The binder covered a surface of HisH, a subunit of imidazole glycerol phosphate synthase from Thermotoga maritima, where strands bearing methionine, tryptophan and tyrosine side chains lie beside loops and helices rich in lysine and arginine. All structures and outcomes here were predicted computationally, and none was checked by experiment.

Target sequence: MRIGIISVGPGNIMNLYRGVKRASENFEDVSIELVESPRNDLYDLLFIPGVGHFGEGMRRLRENDLIDFVRKHVEDERYVVGVCLGMQLLFEESEEAPGVKGLSLIEGNVVKLRSRRLPHMGWNEVIFKDTFPNGYYYFVHTYRAVCEEEHVLGTTEYDGEIFPSAVRKGRILGFQFHPEKSSKIGRKLLEKVIECSLSRR

Starting binder sequence: SEEQEEEFEELIEELQENQPNFTEKALKHLKKMFEEFDEEDRQELIEQLEEAIEEYKEFKRER

A model of the two together, with the target as the first chain:
């Protein structure tokens, strides 16, 4: 099983690398690679991490020829997982970067949270619709997804606003929080993601 | 351990006093998790809370 972690995005991705590596210890024959450019072979599971600006995230993917590489994974029915900024990049556009198109893998857009206390920074509850573990995960973000209910995998409430903190479209997953910074439950979530990528759906 | 308990209590107090973005509900749940966790998972939580506190301080300084 080959896991790729796109490493060109803004922010420190080494926490996700270490989190995924630790979660993979329960699985045999797993390799994890940092991905700076397209490879000849596809990954079974491809992470898109990041922290920071939507426009910078898309610019870095484009400059490293990774947009089409990500799309090839979707077309070949591989698992693609966006984490924090990477989740937001899955959508069509963001208020943070007017005029910049996202990956457009999931219909929807990204808007600013309504709270006066921004960023949403800290531990907050995620209620999943599926067998992913409910509990408290670590958030640090100012913007949030807007999408159709069919794509909502989990929700969170912050200052009276309910938003999608996890999304899914086929084998495309997104998590607004940082599972790699979410203690034991974050590790369990990453183990579930790896398990899903080994299964045929 | 009693050392981890003291460390955790100090972190919770700092969050309550200095980081209004952490809700009372989240702090209550973190306390419950800590009580239920073994020593290894407690240590990981402590370290992650320390990182979260530092991240908040960094963010406030930049604004």
């Amino acid at each position: 099983m080959r896991i790729g972690i796109i490493s060109v995005g803004p922010g420190n991705i080494m926490n996700l690398y270490r989190g995924v590596k630790r979660a993979s210890e329960n699985f045999e024959d797993v390799s994890i690679e940092l991905v700076e450019s397209p490879r000849n072979d596809l990954y079974d599971l491809l992470f898109i991490p990041g922290v920071g600006h939507f426009g910078e995230g898309m610019r870095r993917l484009r400059e490293n020829d990774l947009i089409d590489f990500v799309r090839k994974h979707v077309e070949d029915e591989r698992y693609v997982v966006g984490v924090c900024l990477g989740m937001q990049l899955l959508f069509e556009e963001s208020e943070e970067a007017p005029g910049v198109k996202g990956l457009s893998l999931i219909e929807g857009n990204v808007v600013k949270l309504r709270s006066r206390r921004l960023p949403h920074m800290g531990w907050n509850e995620v209620i999943f619709k599926d067998t992913f573990p409910n509990g408290y995960y670590y958030f640090v973000h100012t913007y949030r997804a807007v999408c159709e209910e069919e794509h909502v995998l989990g929700t969170t409430e912050y200052d009276g606003e309910i938003f999608p903190s996890a999304v899914r479209k086929g084998r495309i997953l997104g998590f607004q929080f940082h599972p790699e910074k979410s203690s034991k439950i974050g590790r369990k979530l990453l183990e579930k993601v790896i398990e899903c990528s080994l299964s045929r759906r | 351990s009693e050392e981890q308990e003291e460390e955790f209590e100090e972190l919770i107090e700092e969050l309550q006093e200095n980081q209004p973005n952490f809700t009372e509900k989240a702090l209550k749940h973190l306390k419950k998790m800590f009580e239920e966790f073994d020593e290894e998972d407690r240590q990981e939580l402590i370290e992650q809370l320390e990182e979260a506190i530092e991240e908040y301080k960094e963010f406030k300084r930049e604004r």

In this 63-residue minibinder, the second helix lay against target W123 and Y136, while the third ran from target R22, K184 and R187 across to M121 and P119. Each step changed the parent sequence, meaning the best design up to that point.

With N21M, K25R and Q48N, the modelled complex seemed about as tightly bound as before. Binder M21 traded a hydrogen bond to the target P119 backbone for packing against P119 and M121. R25 formed a salt bridge with target E125, but binder E40 lost its bridge to target R22. The shorter amide of N48 preserved a hydrogen bond to the target S183 backbone. Gains and losses may have cancelled, and the parent sequence stayed.

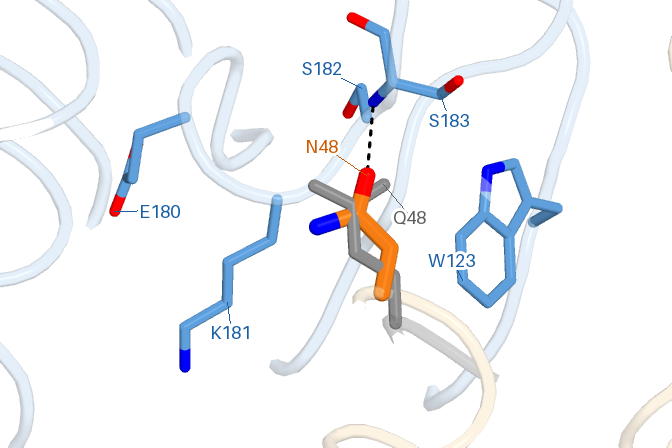
Q48N near target W123, K181 and S183, with the old side chain gray, the new one orange and target residues blue. Throughout, dashed lines are the polar contacts of just the one model drawn; the text follows the consensus of the predictions, so the two can differ.

The K25F, H29K and F59M substitutions reduced predicted affinity and were dropped. Binder F25 and K29 both rested on target Y136, and M59 reached M121 as well as P119. However, binder A26 lost target Y136 and L49 lost W123, suggesting a poorer fit over these two aromatic residues.

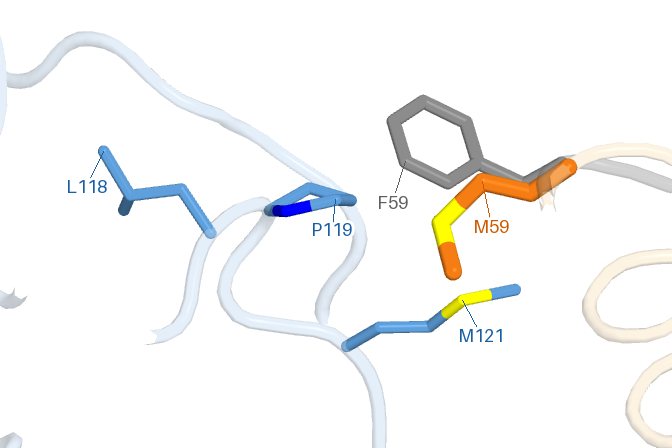
F59M beside target L118, P119 and M121.

For the F22I, H29W and Y56R variant, binding was expected to be slightly stronger than the parent's. Binder I22 gave up the phenylalanine's contacts with target G122 and W123, while R56 stayed against M121. In the second helix, W29 spanned target Y136 and I185, where histidine had reached only Y136. The larger ring may have buried more nonpolar surface, though binder N21 also found new partners in target R117 and Y158. All three substitutions entered the parent sequence.

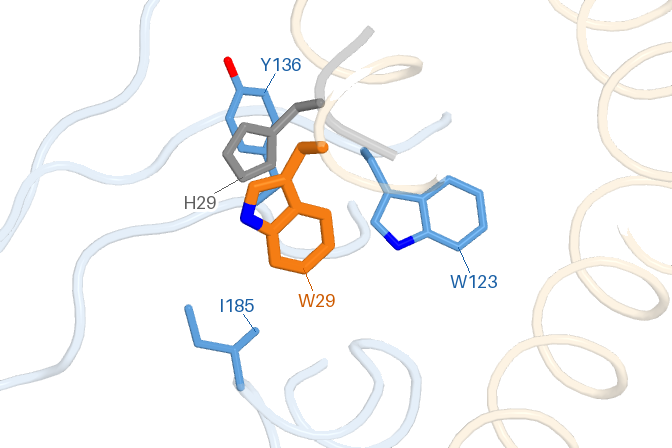
H29W with target W123, Y136 and I185.

The N21A, A26Y and W29E variant was set against this new parent, and its predicted binding was inferior. Binder A21 could not hydrogen-bond to target Y158 and only grazed R117, while E29 lost I185. Y26 added contact with target G122, apparently too little to offset a trimmed loop side chain and a charge in place of the indole. The variant was discarded.

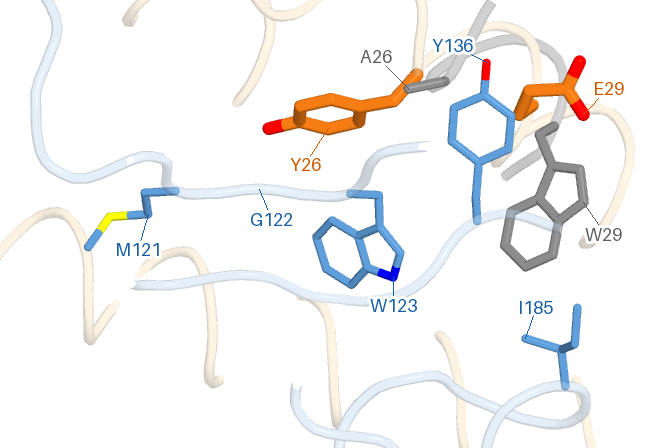
A26Y and W29E among target G122, W123, Y136 and I185.

Next Q19M, L30M and A52Y were examined, and computed binding was diminished. Binder Y52, in the third helix, hydrogen-bonded to the target M121 backbone and packed broadly around it. M30 kept target W123, and M19 found no lasting partner. Meanwhile binder W29 lost target I185, and N21 lost R117 and Y158, so the new contacts may have come at the expense of existing ones. The parent was retained.

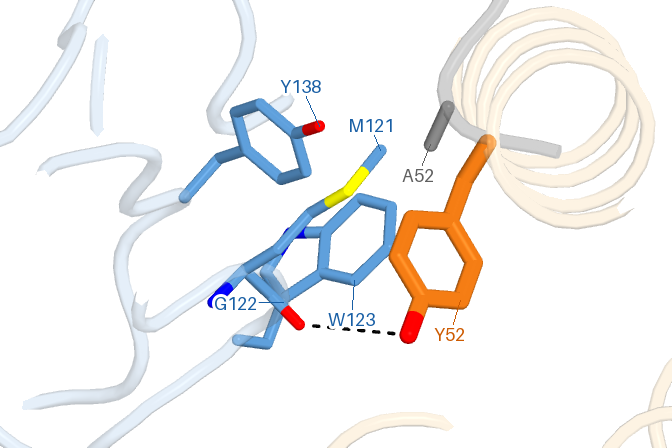
A52Y beside target M121, G122, W123 and Y138.

With Q19T, L49Y and R56W, the predicted complex seemed far more loosely bound. Locally little looked amiss: binder T19 met target M121, Y49 remained on W123, and W56 covered P119 and M121. Farther away, binder A26 lost target Y136, W29 lost I185, and D41 lost its salt bridge to K184. The bulkier rings may have shifted the binder's seating, and none of the substitutions was kept.

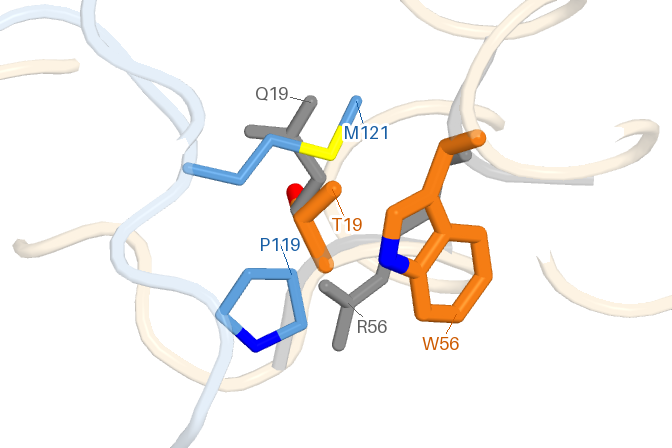
R56W and Q19T near target P119 and M121, with the old binder laid onto the new pose.

The K25R, W29Y and Q48N substitutions were roughly neutral for predicted affinity, leaving the parent unchanged. Binder Y29 held target Y136 but not I185, and R25 only brushed Y136. N48 kept the backbone hydrogen bond to target S183 while losing that to E180. New packing by binder E44 and L45 on target S183 may have compensated.

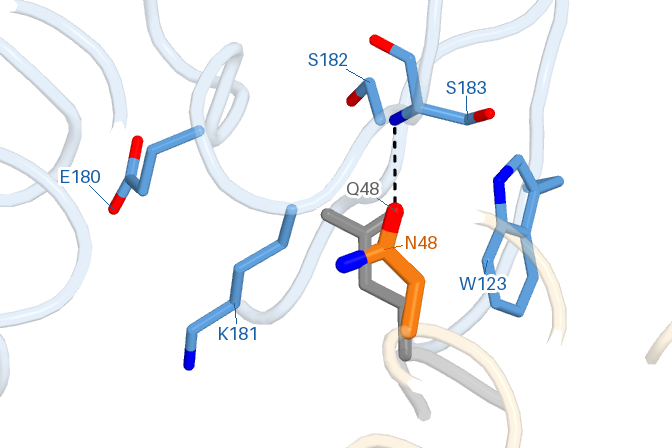
Q48N alongside target E180, K181 and S183.

For the A26L, D41E and A52W variant, expected binding was on par with the parent's, and it was not adopted. Binder L26 kept alanine's partners, and E41 bridged target K184 and R187 but no longer R22. W52 donated a hydrogen bond to the target M121 backbone, while binder N21 lost R117 and Y158, and L30 lost W123. A large ring at position 52 thus appeared tolerable in this combination.

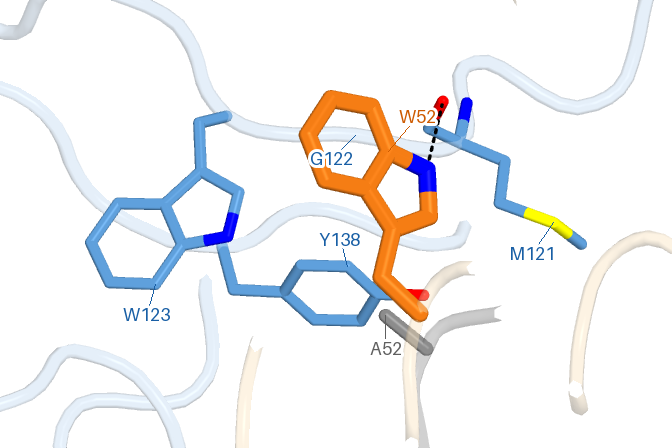
A52W with target M121, G122, W123 and Y138.

Set against the parent, the W29M, Q48W and R56V variant was far inferior in predicted binding and was rejected. It replaced the binder's indole on target Y136 and I185, its amide bonded to the E180 and S183 backbone, and its arginine on M121. The binder could not be placed reliably, so there were no new contacts to explain the result.

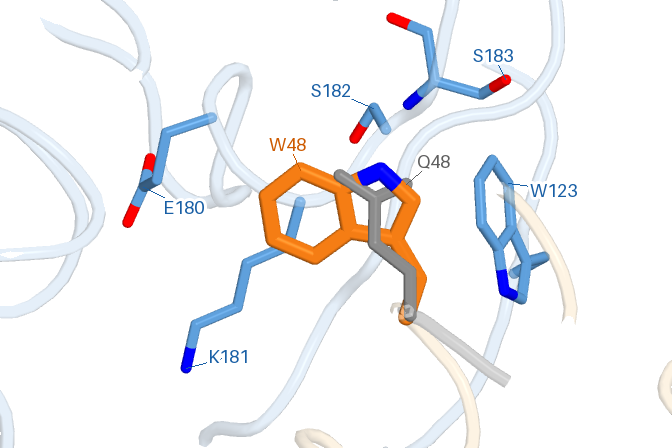
Q48W and target W123, E180, K181 and S183.

In the following step N21D, A26V and R63L were examined, and modelled binding was enhanced. In the binder's loop, D21 exchanged the hydrogen bond to target Y158 for a salt bridge with R117. V26 kept alanine's contacts with target W123 and Y136, and position 63 had no stable partner before or after. Placing a carboxylate beside the arginine was the likeliest benefit, although it was not tested alone. All three were carried forward.

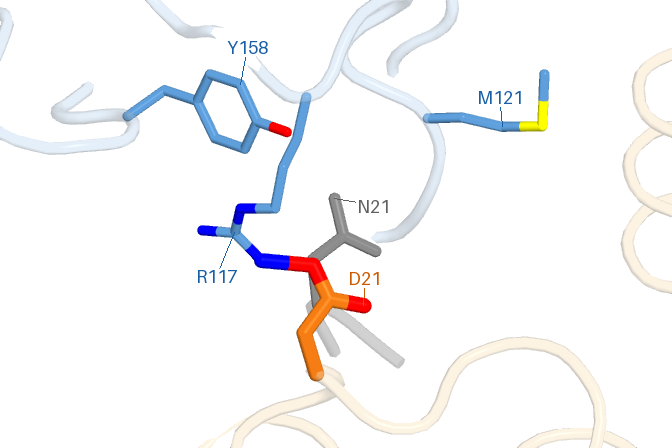
N21D near target R117, M121 and Y158.

With E2K, V26A and W29Y, the modelled complex seemed more loosely bound, so the parent stood. Binder position 2, in the first helix, did not engage the target. A26 and Y29 both kept target Y136 but lost W123, and Y29 also lost I185. Shrinking these neighbours together probably left that nonpolar patch less well covered.

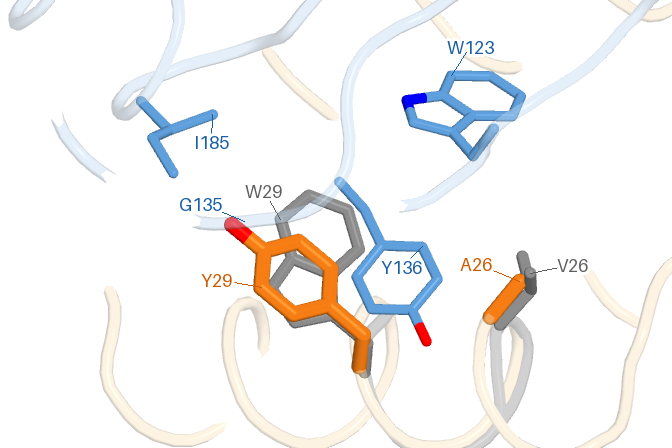
W29Y and V26A beside target W123, Y136 and I185.

The W29S, F37H and R56F substitutions slightly reduced predicted affinity and were set aside. Binder S29 lost target W123 and I185, and F56 stayed on M121 without the backbone hydrogen bond that arginine made in this parent. New hydrogen bonds, from binder H37 to target S183 and from Q19 to the M121 backbone, may have softened those losses.

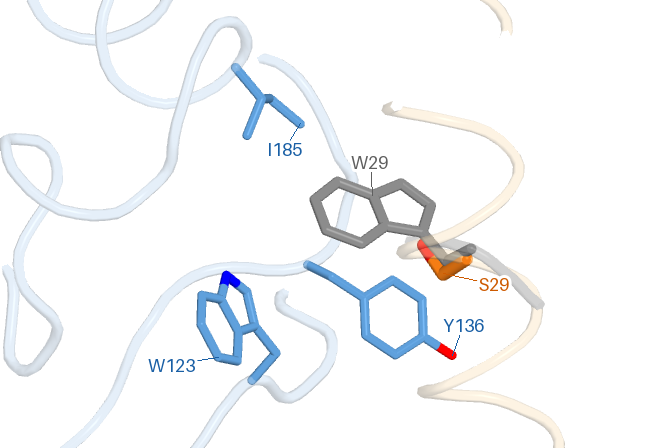
W29S with target W123, Y136 and I185.

For the L49Y, A52Y and E55R variant, binding was expected to be far weaker than the parent's. Binder R55 gave up glutamate's hydrogen bond to target Y138 and brought a positive charge close to K181. Y49 remained on target W123, but binder Y52 and V26 lost it. Charge repulsion and crowding by the tyrosines could both have contributed, and the variant was dropped.

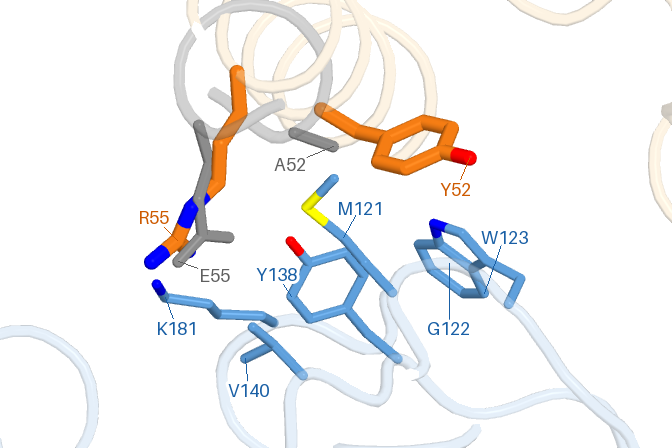
E55R and A52Y among target M121, W123, Y138 and K181.

The Q19M, L30F and E44T variant was compared with the parent, and its computed binding was inferior. Binder M19 and F30 both touched target W123, while V26 lost it. T44 replaced salt bridges to target R22 and R187 with a hydrogen bond to R22, and binder E40 and D41 lost their R22 bridges too. Poorer charge pairing plausibly contributed, and the parent was kept.

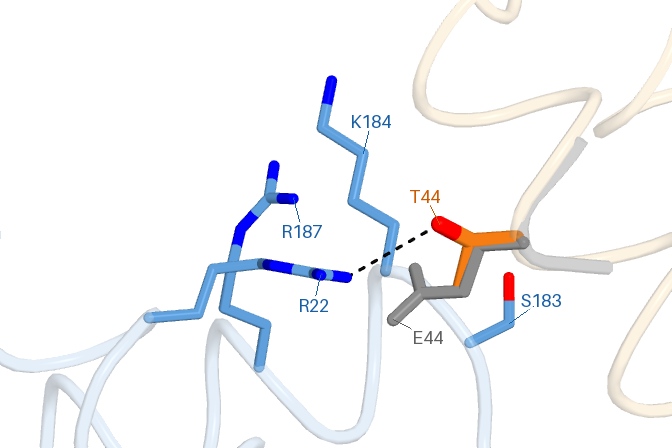
E44T near target R22, S183, K184 and R187.

Here V26A, E35K and R56Y were examined, and predicted binding was slightly diminished. Binder A26 still met target W123 and Y136, and position 35 made no persistent contact. Y56 lay against target M121 without arginine's backbone hydrogen bond, a possible but uncertain cause of the small decline. The parent stayed.

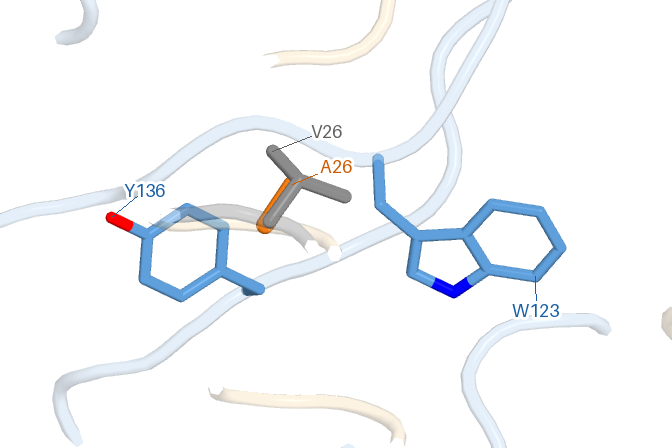
V26A beside target W123 and Y136.

With Q19F, T23S and V26A, the modelled complex seemed slightly more tightly bound. Binder F19 settled against target M121 and G122, where glutamine had only skimmed M121. S23 did not engage the target, and A26 kept valine's partners. The added ring packing, along with new contacts from binder E55 to target M121 and E40 to R22, may have outweighed the loss of R56's backbone hydrogen bond. All three were accepted.

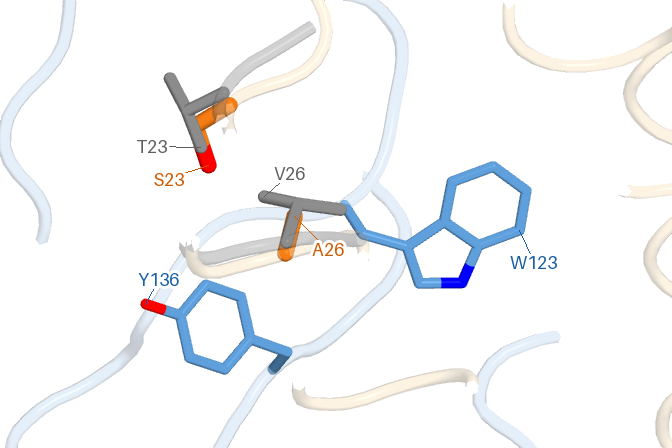
V26A and T23S with target W123 and Y136.

That variant was the best overall and was predicted to bind far better than the start, from which it differed by Q19F, N21D, F22I, T23S, H29W, Y56R and R63L.

Final binder sequence: SEEQEEEFEELIEELQENFPDISEKALKWLKKMFEEFDEEDRQELIEQLEEAIEERKEFKREL

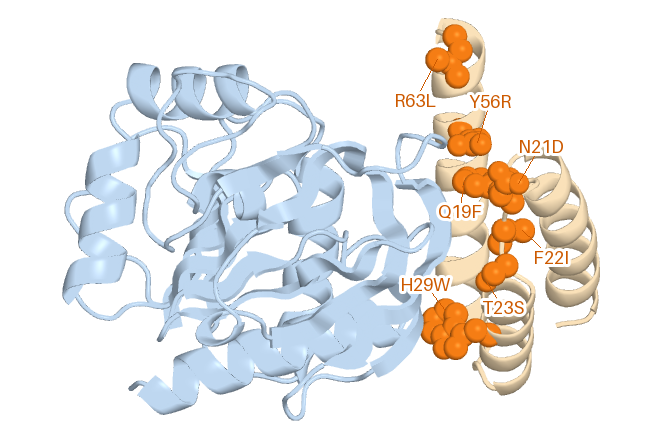
The whole final complex, with the target pale blue, the binder pale orange and side chains that differ from the start as orange spheres.

The predictions favored a binder that covered the target's nonpolar strands and met the surrounding basic residues with acids, though grouped substitutions left each position's role an inference. Around target W123, Y136 and Y138, they favored alanine or valine at binder position 26, leucine at 30 and 49, and alanine at 52, with tryptophan at 29 extending to I185. Around target M121, they favored phenylalanine at 19 and 59 and arginine at 56. At the polar edges, binder D21 paired with target R117, E55 with Y138 and K181, and E40, D41 and E44 with the cluster of R22, K184 and R187. An amide at binder position 48, whether glutamine or asparagine, suited the target S183 backbone.

The predictions disfavored combinations that put tyrosine at binder position 49 or 52, tryptophan at 48 or 56, or a positive charge at 55, as well as those that removed the acid at 44. No variant that replaced W29 improved on its parent, and extra contacts from bulky side chains often coincided with losses elsewhere on the interface.